A nanobody against a MerR family regulator, one edit at a time

The starting design is a 121-residue nanobody modelled against a MerR family transcriptional regulator from Actinomycetes, or possibly one domain of it. All three of its binding loops, CDR1, CDR2 and CDR3, rest on the target. Every structure and outcome here is computed, and none has been measured.

Target sequence: MSFYSPGETAEKSGFSIDTLRYYEKIGLLSDIARNAAGRRVFTDDDLAWLHMLRCLRETGMPIAEMLRFSELLRGGEETFKERVELLEAHDRRVEEQIAVLKTQQEHIQWKIGYYRKLT

Starting nanobody: QVQLVESGGGVVQPGRSLRLSCAASGFLSRYDRLGWYRQAPGKQRELVASIIEVIDSTNYADSVKGRFTISRDNSKNTMYLQMNSLKPEDTAVYYCAKIVLLGSRRRYDYWGQGTQVTVSS

Predicted starting complex, target first:
């Protein structure tokens, strides 16, 4: 088991230290261990969880839904169906975002070609 | 609902190599902790090696560093433990494990049945 300071955790997870504190305050991070000096100690498991949260956040999941997902996880097997429904709805929103981005990319590519012909 | 099946154990002479395999019946997520543990007679079960793919993290017990390598092959839904330069003290039942994180600090563990590794001359 590897252990990390808050600064190392921020660097490895891609979140700011302020975001880590916020996630702890709202319950997305809970039961973070403390060493003998009282400082936060993060583990590999915490980093893996943070990478999951980063995926959800970067694909546009609202904080409220991330909290709902976290609460469902704590409910164990009784919430499997709800978790699937939540993630499927999010997946559909991500598919819509990809389609929009591809359309915008095509417009950018046309502009690149246009200007290259003028040089 | 995941089943883990170890294979590759056996009896070998000191200095030789073995490769353990752990085949999973369910998908092995990149977010899961996958690990190898061992238990020698009269001793507690100990971590040998673990991997979390999404963060590129591998951990090894001090007694096996430089000799053992954990890996996974996602196309075959399998993880491996390459054991080189085996010593008599590596003799144990080896178990593979999948640890699913259930949010912050909660987890659910799946264990294989174990495979015997015996290193003796």
């Amino acid at each position: 088991m590897s252990f990390y300071s808050p600064g190392e955790t921020a660097e490895k997870s891609g979140f700011s230290i302020d975001t880590l504190r916020y996630y702890e305050k709202i319950g997305l991070l809970s039961d973070i261990a403390r060493n003998a000096a009282g400082r936060r100690v993060f583990t590999d498991d915490d980093l893996a969880w943070l990478h999951m949260l980063r995926c959800l956040r970067e694909t546009g999941m609202p904080i409220a839904e991330m909290l709902r997902f976290s609460e469902l996880l704590r409910g164990g097997e009784e919430t499997f169906k709800e978790r699937v429904e939540l993630l499927e709805a999010h997946d559909r929103r991500v598919e819509e975002q990809i389609a929009v981005l591809k359309t915008q990319q095509e417009h950018i590519q046309w502009k690149i070609g246009y200007y290259r012909k003028l040089t | 609902q995941v089943q883990l099946v170890e294979s590759g154990g056996g009896v070998v002479q000191p200095g030789r190599s073995l490769r353990l395999s752990c085949a999973a019946s369910g998908f092995l997520s990149r977010y899961d902790r996958l690990g190898w543990y061992r238990q020698a007679p009269g001793k507690q079960r100990e971590l040998v090696a673990s991997i979390i793919e999404v963060i590129d993290s591998t951990n090894y017990a001090d007694s096996v560093k430089g000799r053992f390598t954990i890996s996974r092959d996602n196309s075959k839904n399998t993880m491996y433990l390459q054991m080189n330069s085996l010593k008599p003290e590596d003799t144990a039942v080896y178990y593979c494990a999948k640890i699913v994180l259930l949010g912050s600090r909660r987890r659910y563990d799946y264990w294989g049945q174990g495979t015997q590794v015996t290193v003796s001359s």

Residues are numbered sequentially along each chain, without an antibody numbering scheme. The site centres on a target helix where the acidic Asp44, Asp45 and Asp46 lead into a less polar surface around Ala48, His51 and Met52. The nanobody meets the acids with Arg33, Ser57, Asn59 and Arg105, and lays Tyr31, Ile52, Val54 and Ile55 along the helix. Each mutant is compared with the parent, meaning the best design so far.

In CDR1, Arg33 forms salt bridges with the target's Asp44 and Asp45. Does the Arg33→Val mutant bind less well than the parent?

Prediction: Yes, far less well. The nanobody has no reliable placement on the target, probably because a short, uncharged valine cannot pair with the aspartates.

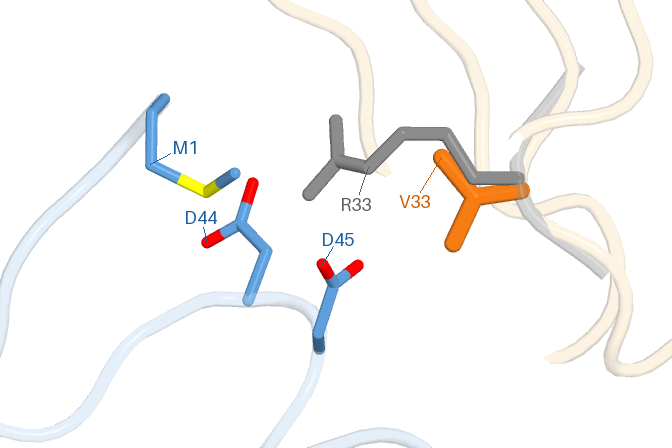
Arg33→Val laid onto the parent's pose near target Met1, Asp44 and Asp45, with the old side chain gray, the new one orange and target residues blue. Throughout, dashed lines are the polar contacts of just the one model drawn; the discussion ignores those that don't recur across predictions.

Val54, in CDR2, sits against the target's Ala48 and His51. If we introduce Val54→Leu, does binding go down?

Prediction: Yes, it drops sharply, and no convincing complex forms. Leucine is also hydrophobic but reaches farther, which suggests there is little spare room against the helix.

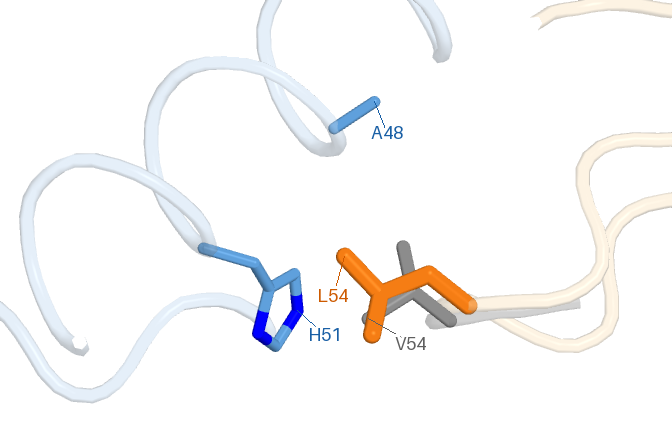
Val54→Leu beside target Ala48 and His51.

Arg33→Gly removes the side chain that pairs with the target's Asp44 and Asp45. What is its effect on affinity?

Prediction: Affinity decreases, and the binding arrangement becomes uncertain. Glycine cannot crowd anything, so the lost charge pairing is the likely cause, perhaps along with a looser backbone.

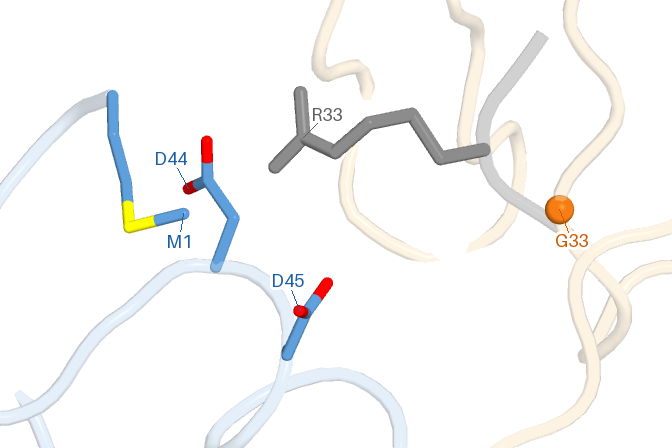
Arg33→Gly with target Met1, Asp44 and Asp45.

How would binding shift if the nanobody took on Arg33→Trp, trading those same salt bridges for a large aromatic side chain?

Prediction: It would likely weaken a great deal. The model cannot place this mutant with confidence. Bulk appears to be no substitute for a positive charge facing the acids.

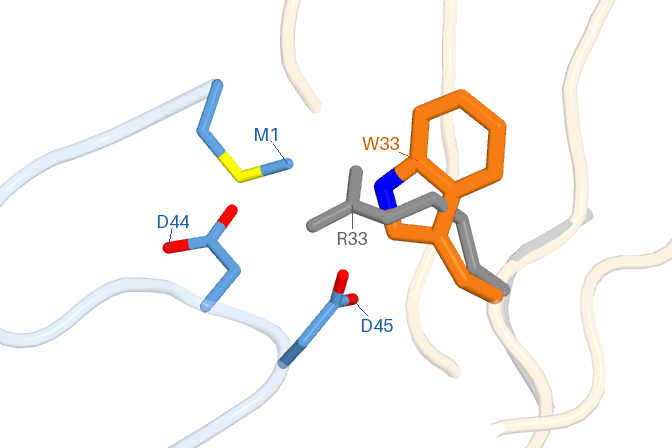
Arg33→Trp overlaid on the parent's pose, near target Met1, Asp44 and Asp45.

Asn59, in CDR2, touches the target's Met1 and hydrogen bonds to Ser2 and Asp44. Does Asn59→Ser compromise binding?

Prediction: It doesn't; it strengthens it. Ser59 makes a hydrogen bond to the backbone of Met1 in place of the old contacts. A shorter polar side chain may fit more comfortably beside the start of the target chain. This mutant becomes the parent.

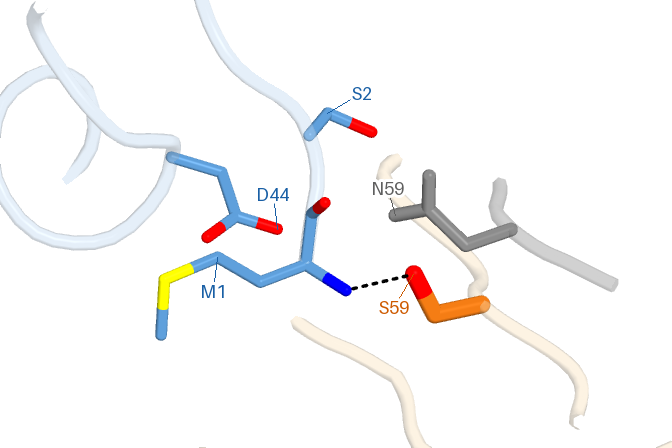
Asn59→Ser with target Met1, Ser2 and Asp44.

Nearby in CDR2, Ser57 hydrogen bonds to the target's Asp44. What does Ser57→Ala do to affinity?

Prediction: It lowers it greatly, leaving no well-defined complex. Alanine is serine without the hydroxyl, so the result points to that group and its bond to the aspartate as an important anchor.

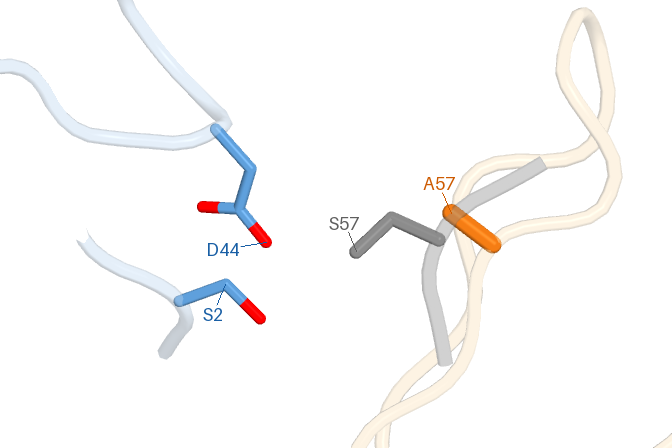
Ser57→Ala superimposed on the parent's pose, near target Ser2 and Asp44.

In the current parent, Tyr31 of CDR1 lies against the target's Ala48, His51 and Met52 and hydrogen bonds to His51. Does the Tyr31→Val mutant bind less well?

Prediction: Yes, much less well, with no dependable docking position. Valine is hydrophobic, but it probably cannot cover the surface that the ring does, and its side chain cannot hydrogen bond.

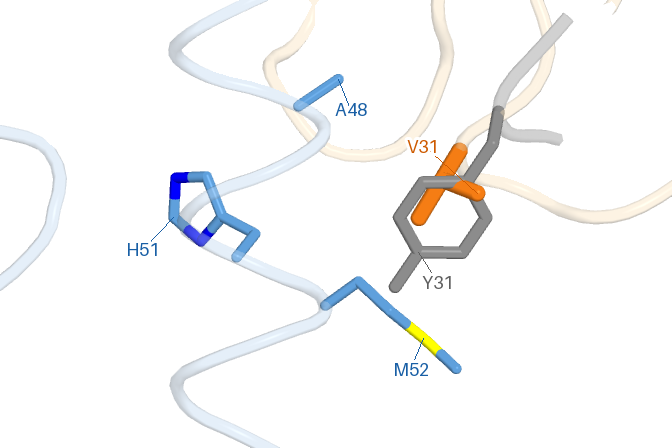
Tyr31→Val with target Ala48, His51 and Met52.

Tyr108, in CDR3, only grazes the target's Gly75 and Gly76. So if we introduce Tyr108→His, does binding go down?

Prediction: No, it goes up. His108 makes no lasting contact with the target, but the nanobody's Arg106 now leans on target Arg74. The benefit may be indirect, through the way the loop settles. The edit is carried forward.

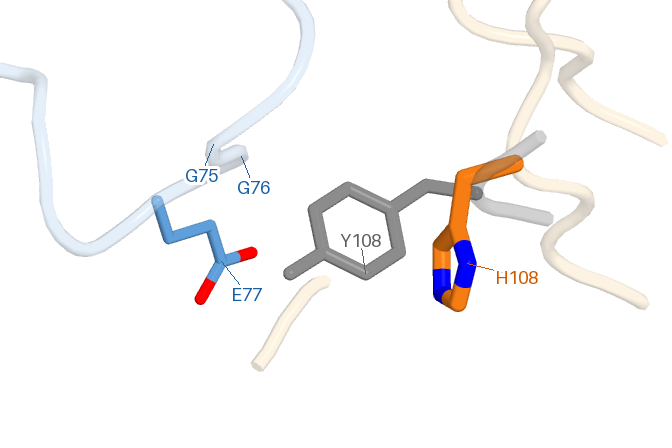
Tyr108→His near target Gly75, Gly76 and Glu77.

The next CDR3 residue, Asp109, has no consistent contact with the target. What effect does Asp109→Thr have on affinity?

Prediction: Affinity increases. Thr109 stays clear of the target too, so the contacts do not explain the gain. Removing a negative charge might help against an acidic site. Thr109 joins the parent.

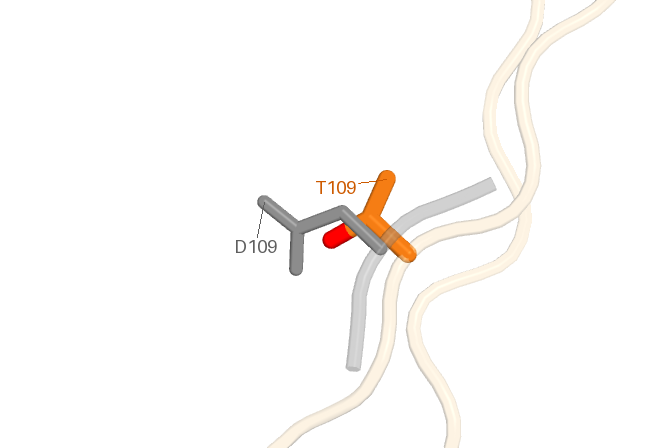
Asp109→Thr, with no target residue close enough to show.

Arg105, in CDR3, rests against the target's Asp31 and Ile32, forms a salt bridge with Asp46 and hydrogen bonds to the backbone of Val41. How would binding shift with Arg105→Leu?

Prediction: It would likely weaken severely. Leu105 lies against target Leu73 and Arg74 instead, and the interface rearranges. Among other changes, the nanobody's Leu101 leaves target Ala48 and Trp49 for Asp45, and its Tyr31 loses the hydrogen bond to His51. Arginine's polar tip seems to hold the loop in register.

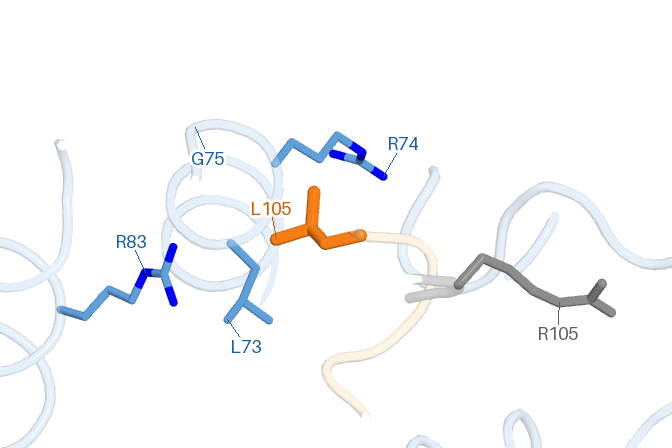
Arg105→Leu with the parent laid onto the new pose, near target Leu73, Arg74, Gly75 and Arg83.

Another CDR3 arginine, Arg107, forms a salt bridge with the target's Asp45. Does Arg107→Thr compromise binding?

Prediction: No, it strengthens it. Thr107 only brushes Asp45, while the nanobody's Ile55 gains contact with target Ala48. With Arg33 of the nanobody also able to pair with Asp45, this arginine may be redundant, and a smaller residue may allow closer seating. The parent now includes Thr107.

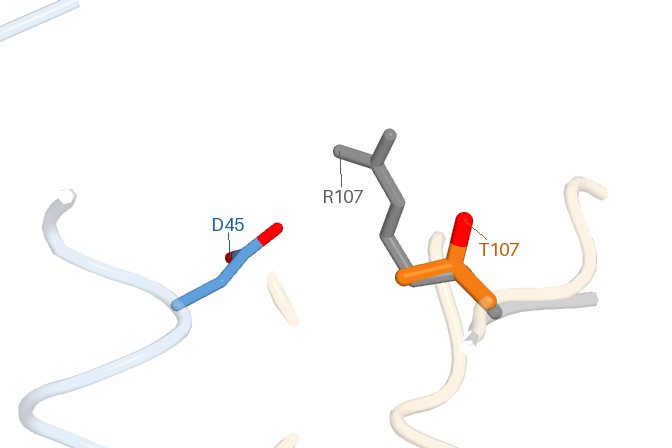
Arg107→Thr beside target Asp45.

Arg106, in CDR3, has mixed surroundings: it forms a salt bridge with the target's Asp31 but sits near the like charge of Arg74. What does Arg106→Asp do to affinity?

Prediction: It lowers it sharply. Asp106 finds no stable partner, the nanobody's Tyr31 and Ile55 come off target Ala48, and Tyr31 loses its hydrogen bond to His51. The pairing with Asp31 apparently outweighs any repulsion from Arg74.

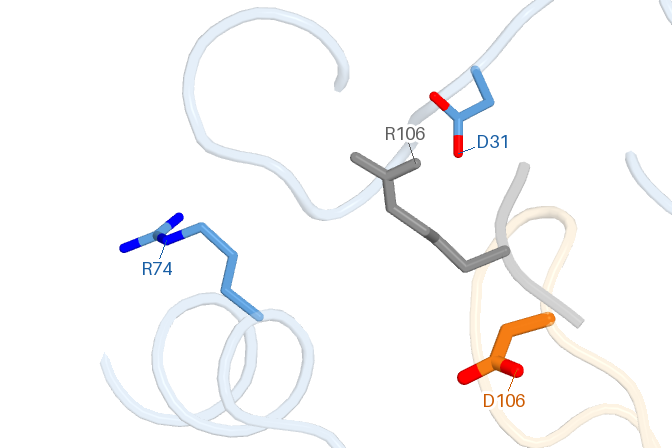
Arg106→Asp with target Asp31 and Arg74.

Back in CDR1, Tyr31 still covers the target's Ala48, His51 and Met52. Does the Tyr31→Arg mutant bind less well than the parent?

Prediction: Yes, far less well, and no trustworthy arrangement emerges. Although the target has acids nearby, this stretch of helix is less polar and probably suits a flat ring better than a flexible, charged chain.

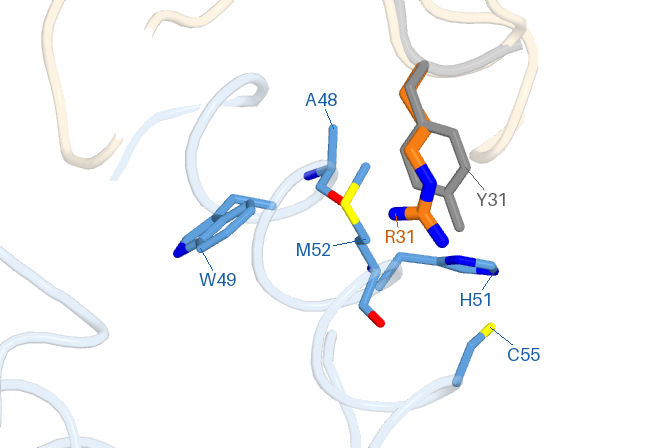
Tyr31→Arg laid onto the parent's pose, near target Ala48, Trp49, His51, Met52 and Cys55.

At the end of CDR3, Tyr110 hydrogen bonds to the target's Glu77. If we introduce Tyr110→His, does binding go down?

Prediction: Yes, it drops steeply, and the nanobody's position becomes uncertain. Histidine can hydrogen bond, but it may be too short to reach Glu77. The tyrosine ring could also be supporting the base of the loop.

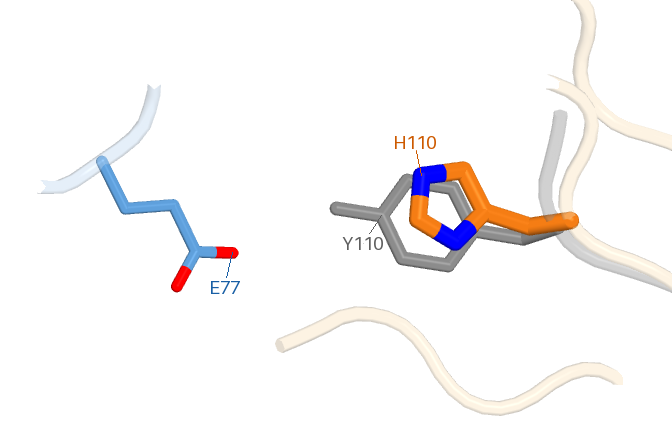
Tyr110→His overlaid on the parent's pose, near target Glu77.

Ile52, in CDR2, presses against the target's Asp44. What is the effect of Ile52→Val on affinity?

Prediction: There is no discernible effect. Val52 touches target Asp44 and Ala48 only lightly. Elsewhere, the nanobody's Arg33 gains contact with target Met1 while its Ile55 loses Ala48, and these small shifts may cancel. The parent keeps Ile52.

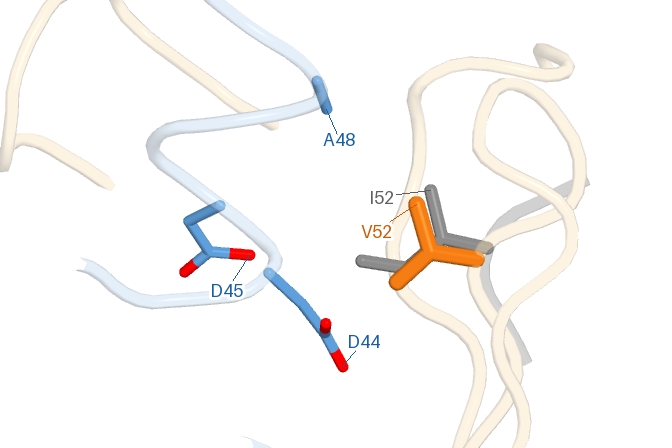
Ile52→Val with target Asp44, Asp45 and Ala48.

Arg106→Tyr puts a neutral ring where the CDR3 arginine pairs with the target's Asp31, close to Arg74. How would binding shift?

Prediction: It would likely weaken a great deal. Tyr106 rests on target Leu73, but the nanobody's Ser104 loses its backbone hydrogen bond to Arg74, and its Tyr31 and Ile55 part from Ala48. As with aspartate, the missing salt bridge to Asp31 is a plausible cause.

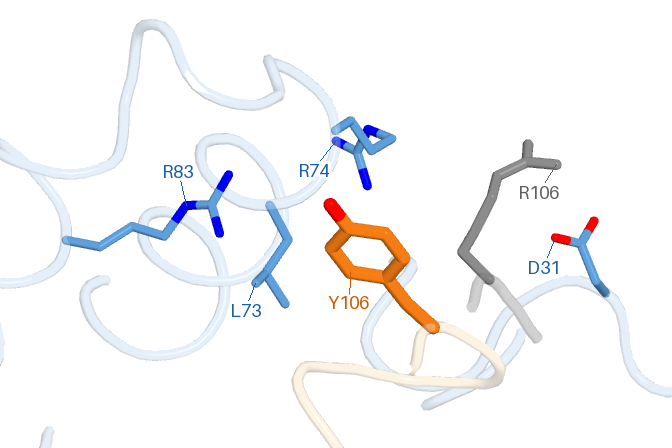
Arg106→Tyr among target Asp31, Leu73, Arg74 and Arg83.

Gly103, in CDR3, makes only glancing contact with the target's Trp49 and Leu73. Does Gly103→Phe compromise binding?

Prediction: Yes, severely. Phe103 lies against target Trp49, Ser70, Leu73 and Arg74, but the backbone bond from the nanobody's Ser104 to Arg74 disappears, and its Tyr31 and Ile55 lose Ala48. The ring may wedge the surfaces apart, or the loop may need glycine's flexibility. New local contacts can come at a cost across the interface.

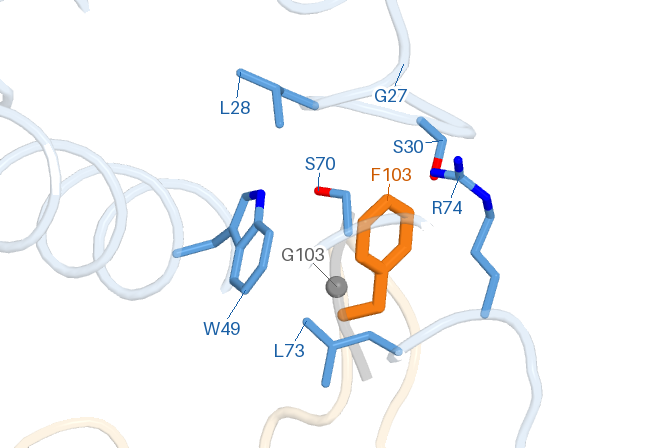
Gly103→Phe with nearby target residues including Trp49, Ser70, Leu73 and Arg74.

Ser57→Tyr keeps a hydroxyl at the CDR2 position that hydrogen bonds to the target's Asp44, but mounts it on a ring. What does it do to affinity?

Prediction: It lowers it greatly, and the model finds no convincing fit. Together with the alanine mutant, this suggests that the position needs a hydroxyl held close to the backbone.

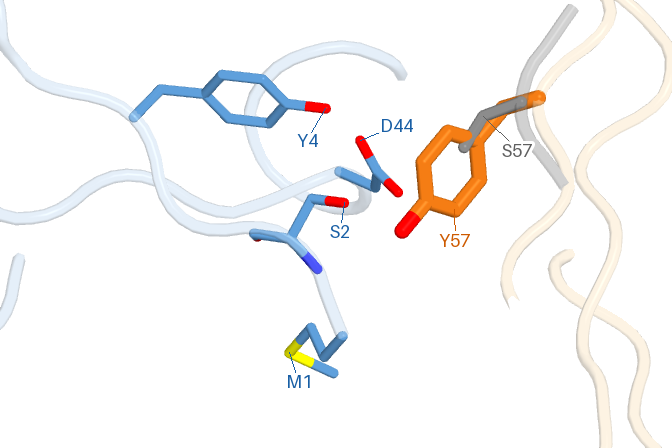
Ser57→Tyr superimposed on the parent's pose, near target Met1, Ser2, Tyr4 and Asp44.

Tyr31→Asn puts a small amide in place of the CDR1 ring that spans the target's Ala48, His51 and Met52. Does this mutant bind less well than the parent?

Prediction: Yes, much less well. Asn31 touches Ala48 and hydrogen bonds to its backbone, but leaves His51 and Met52 behind. The nanobody's Val54 and Ile55 also lose Ala48, and its Ser104 loses target Trp49. Like valine and arginine, asparagine seems unable to replace the broad aromatic surface.

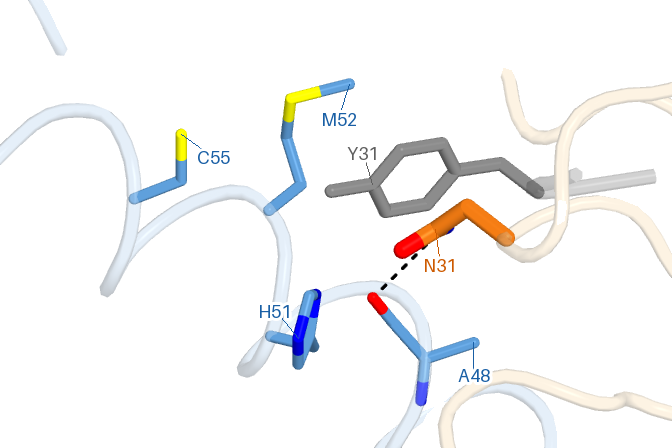
Tyr31→Asn with target Ala48, His51, Met52 and Cys55.

The best design overall carries Asn59→Ser/Arg107→Thr/Tyr108→His/Asp109→Thr. It is predicted to bind far better than the start, and its interface is modelled with confidence.

Final nanobody: QVQLVESGGGVVQPGRSLRLSCAASGFLSRYDRLGWYRQAPGKQRELVASIIEVIDSTSYADSVKGRFTISRDNSKNTMYLQMNSLKPEDTAVYYCAKIVLLGSRRTHTYWGQGTQVTVSS

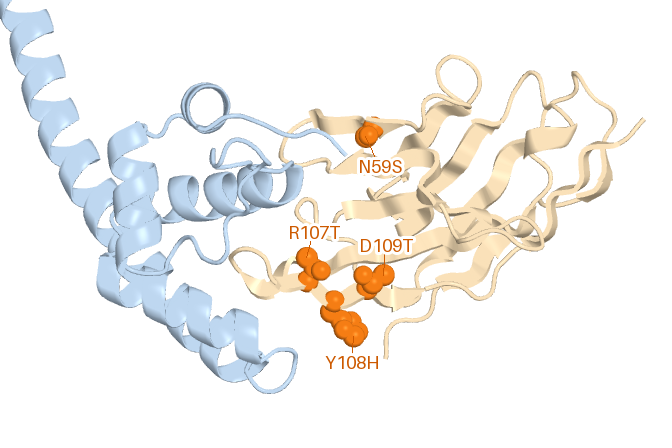
The final complex, with the target pale blue, the nanobody pale orange and side chains that differ from the start as orange spheres.

Against this target, the predictions favor a binder that meets the acidic residues with well-placed partners. That means arginines at binder positions 33, 105 and 106, facing target Asp45, Asp46 and Asp31 respectively, a short hydroxyl at 57 for Asp44, and a tyrosine at 110 for Glu77. On the less polar surface around target Ala48, His51 and Met52, they favor tyrosine at 31 and a compact valine at 54. The binder's Ile55, Leu101 and Leu102 add hydrophobic contact, though no mutant tests them, and position 52 accepts isoleucine or valine.

The predicted gains lie around this core, with serine at 59, threonine at 107 and 109, and histidine at 108, none of which is a main contact in the final complex. The predictions argue against replacing the anchoring arginines, giving up the tyrosines at 31 and 110, or adding bulk at 54, 57 or 103.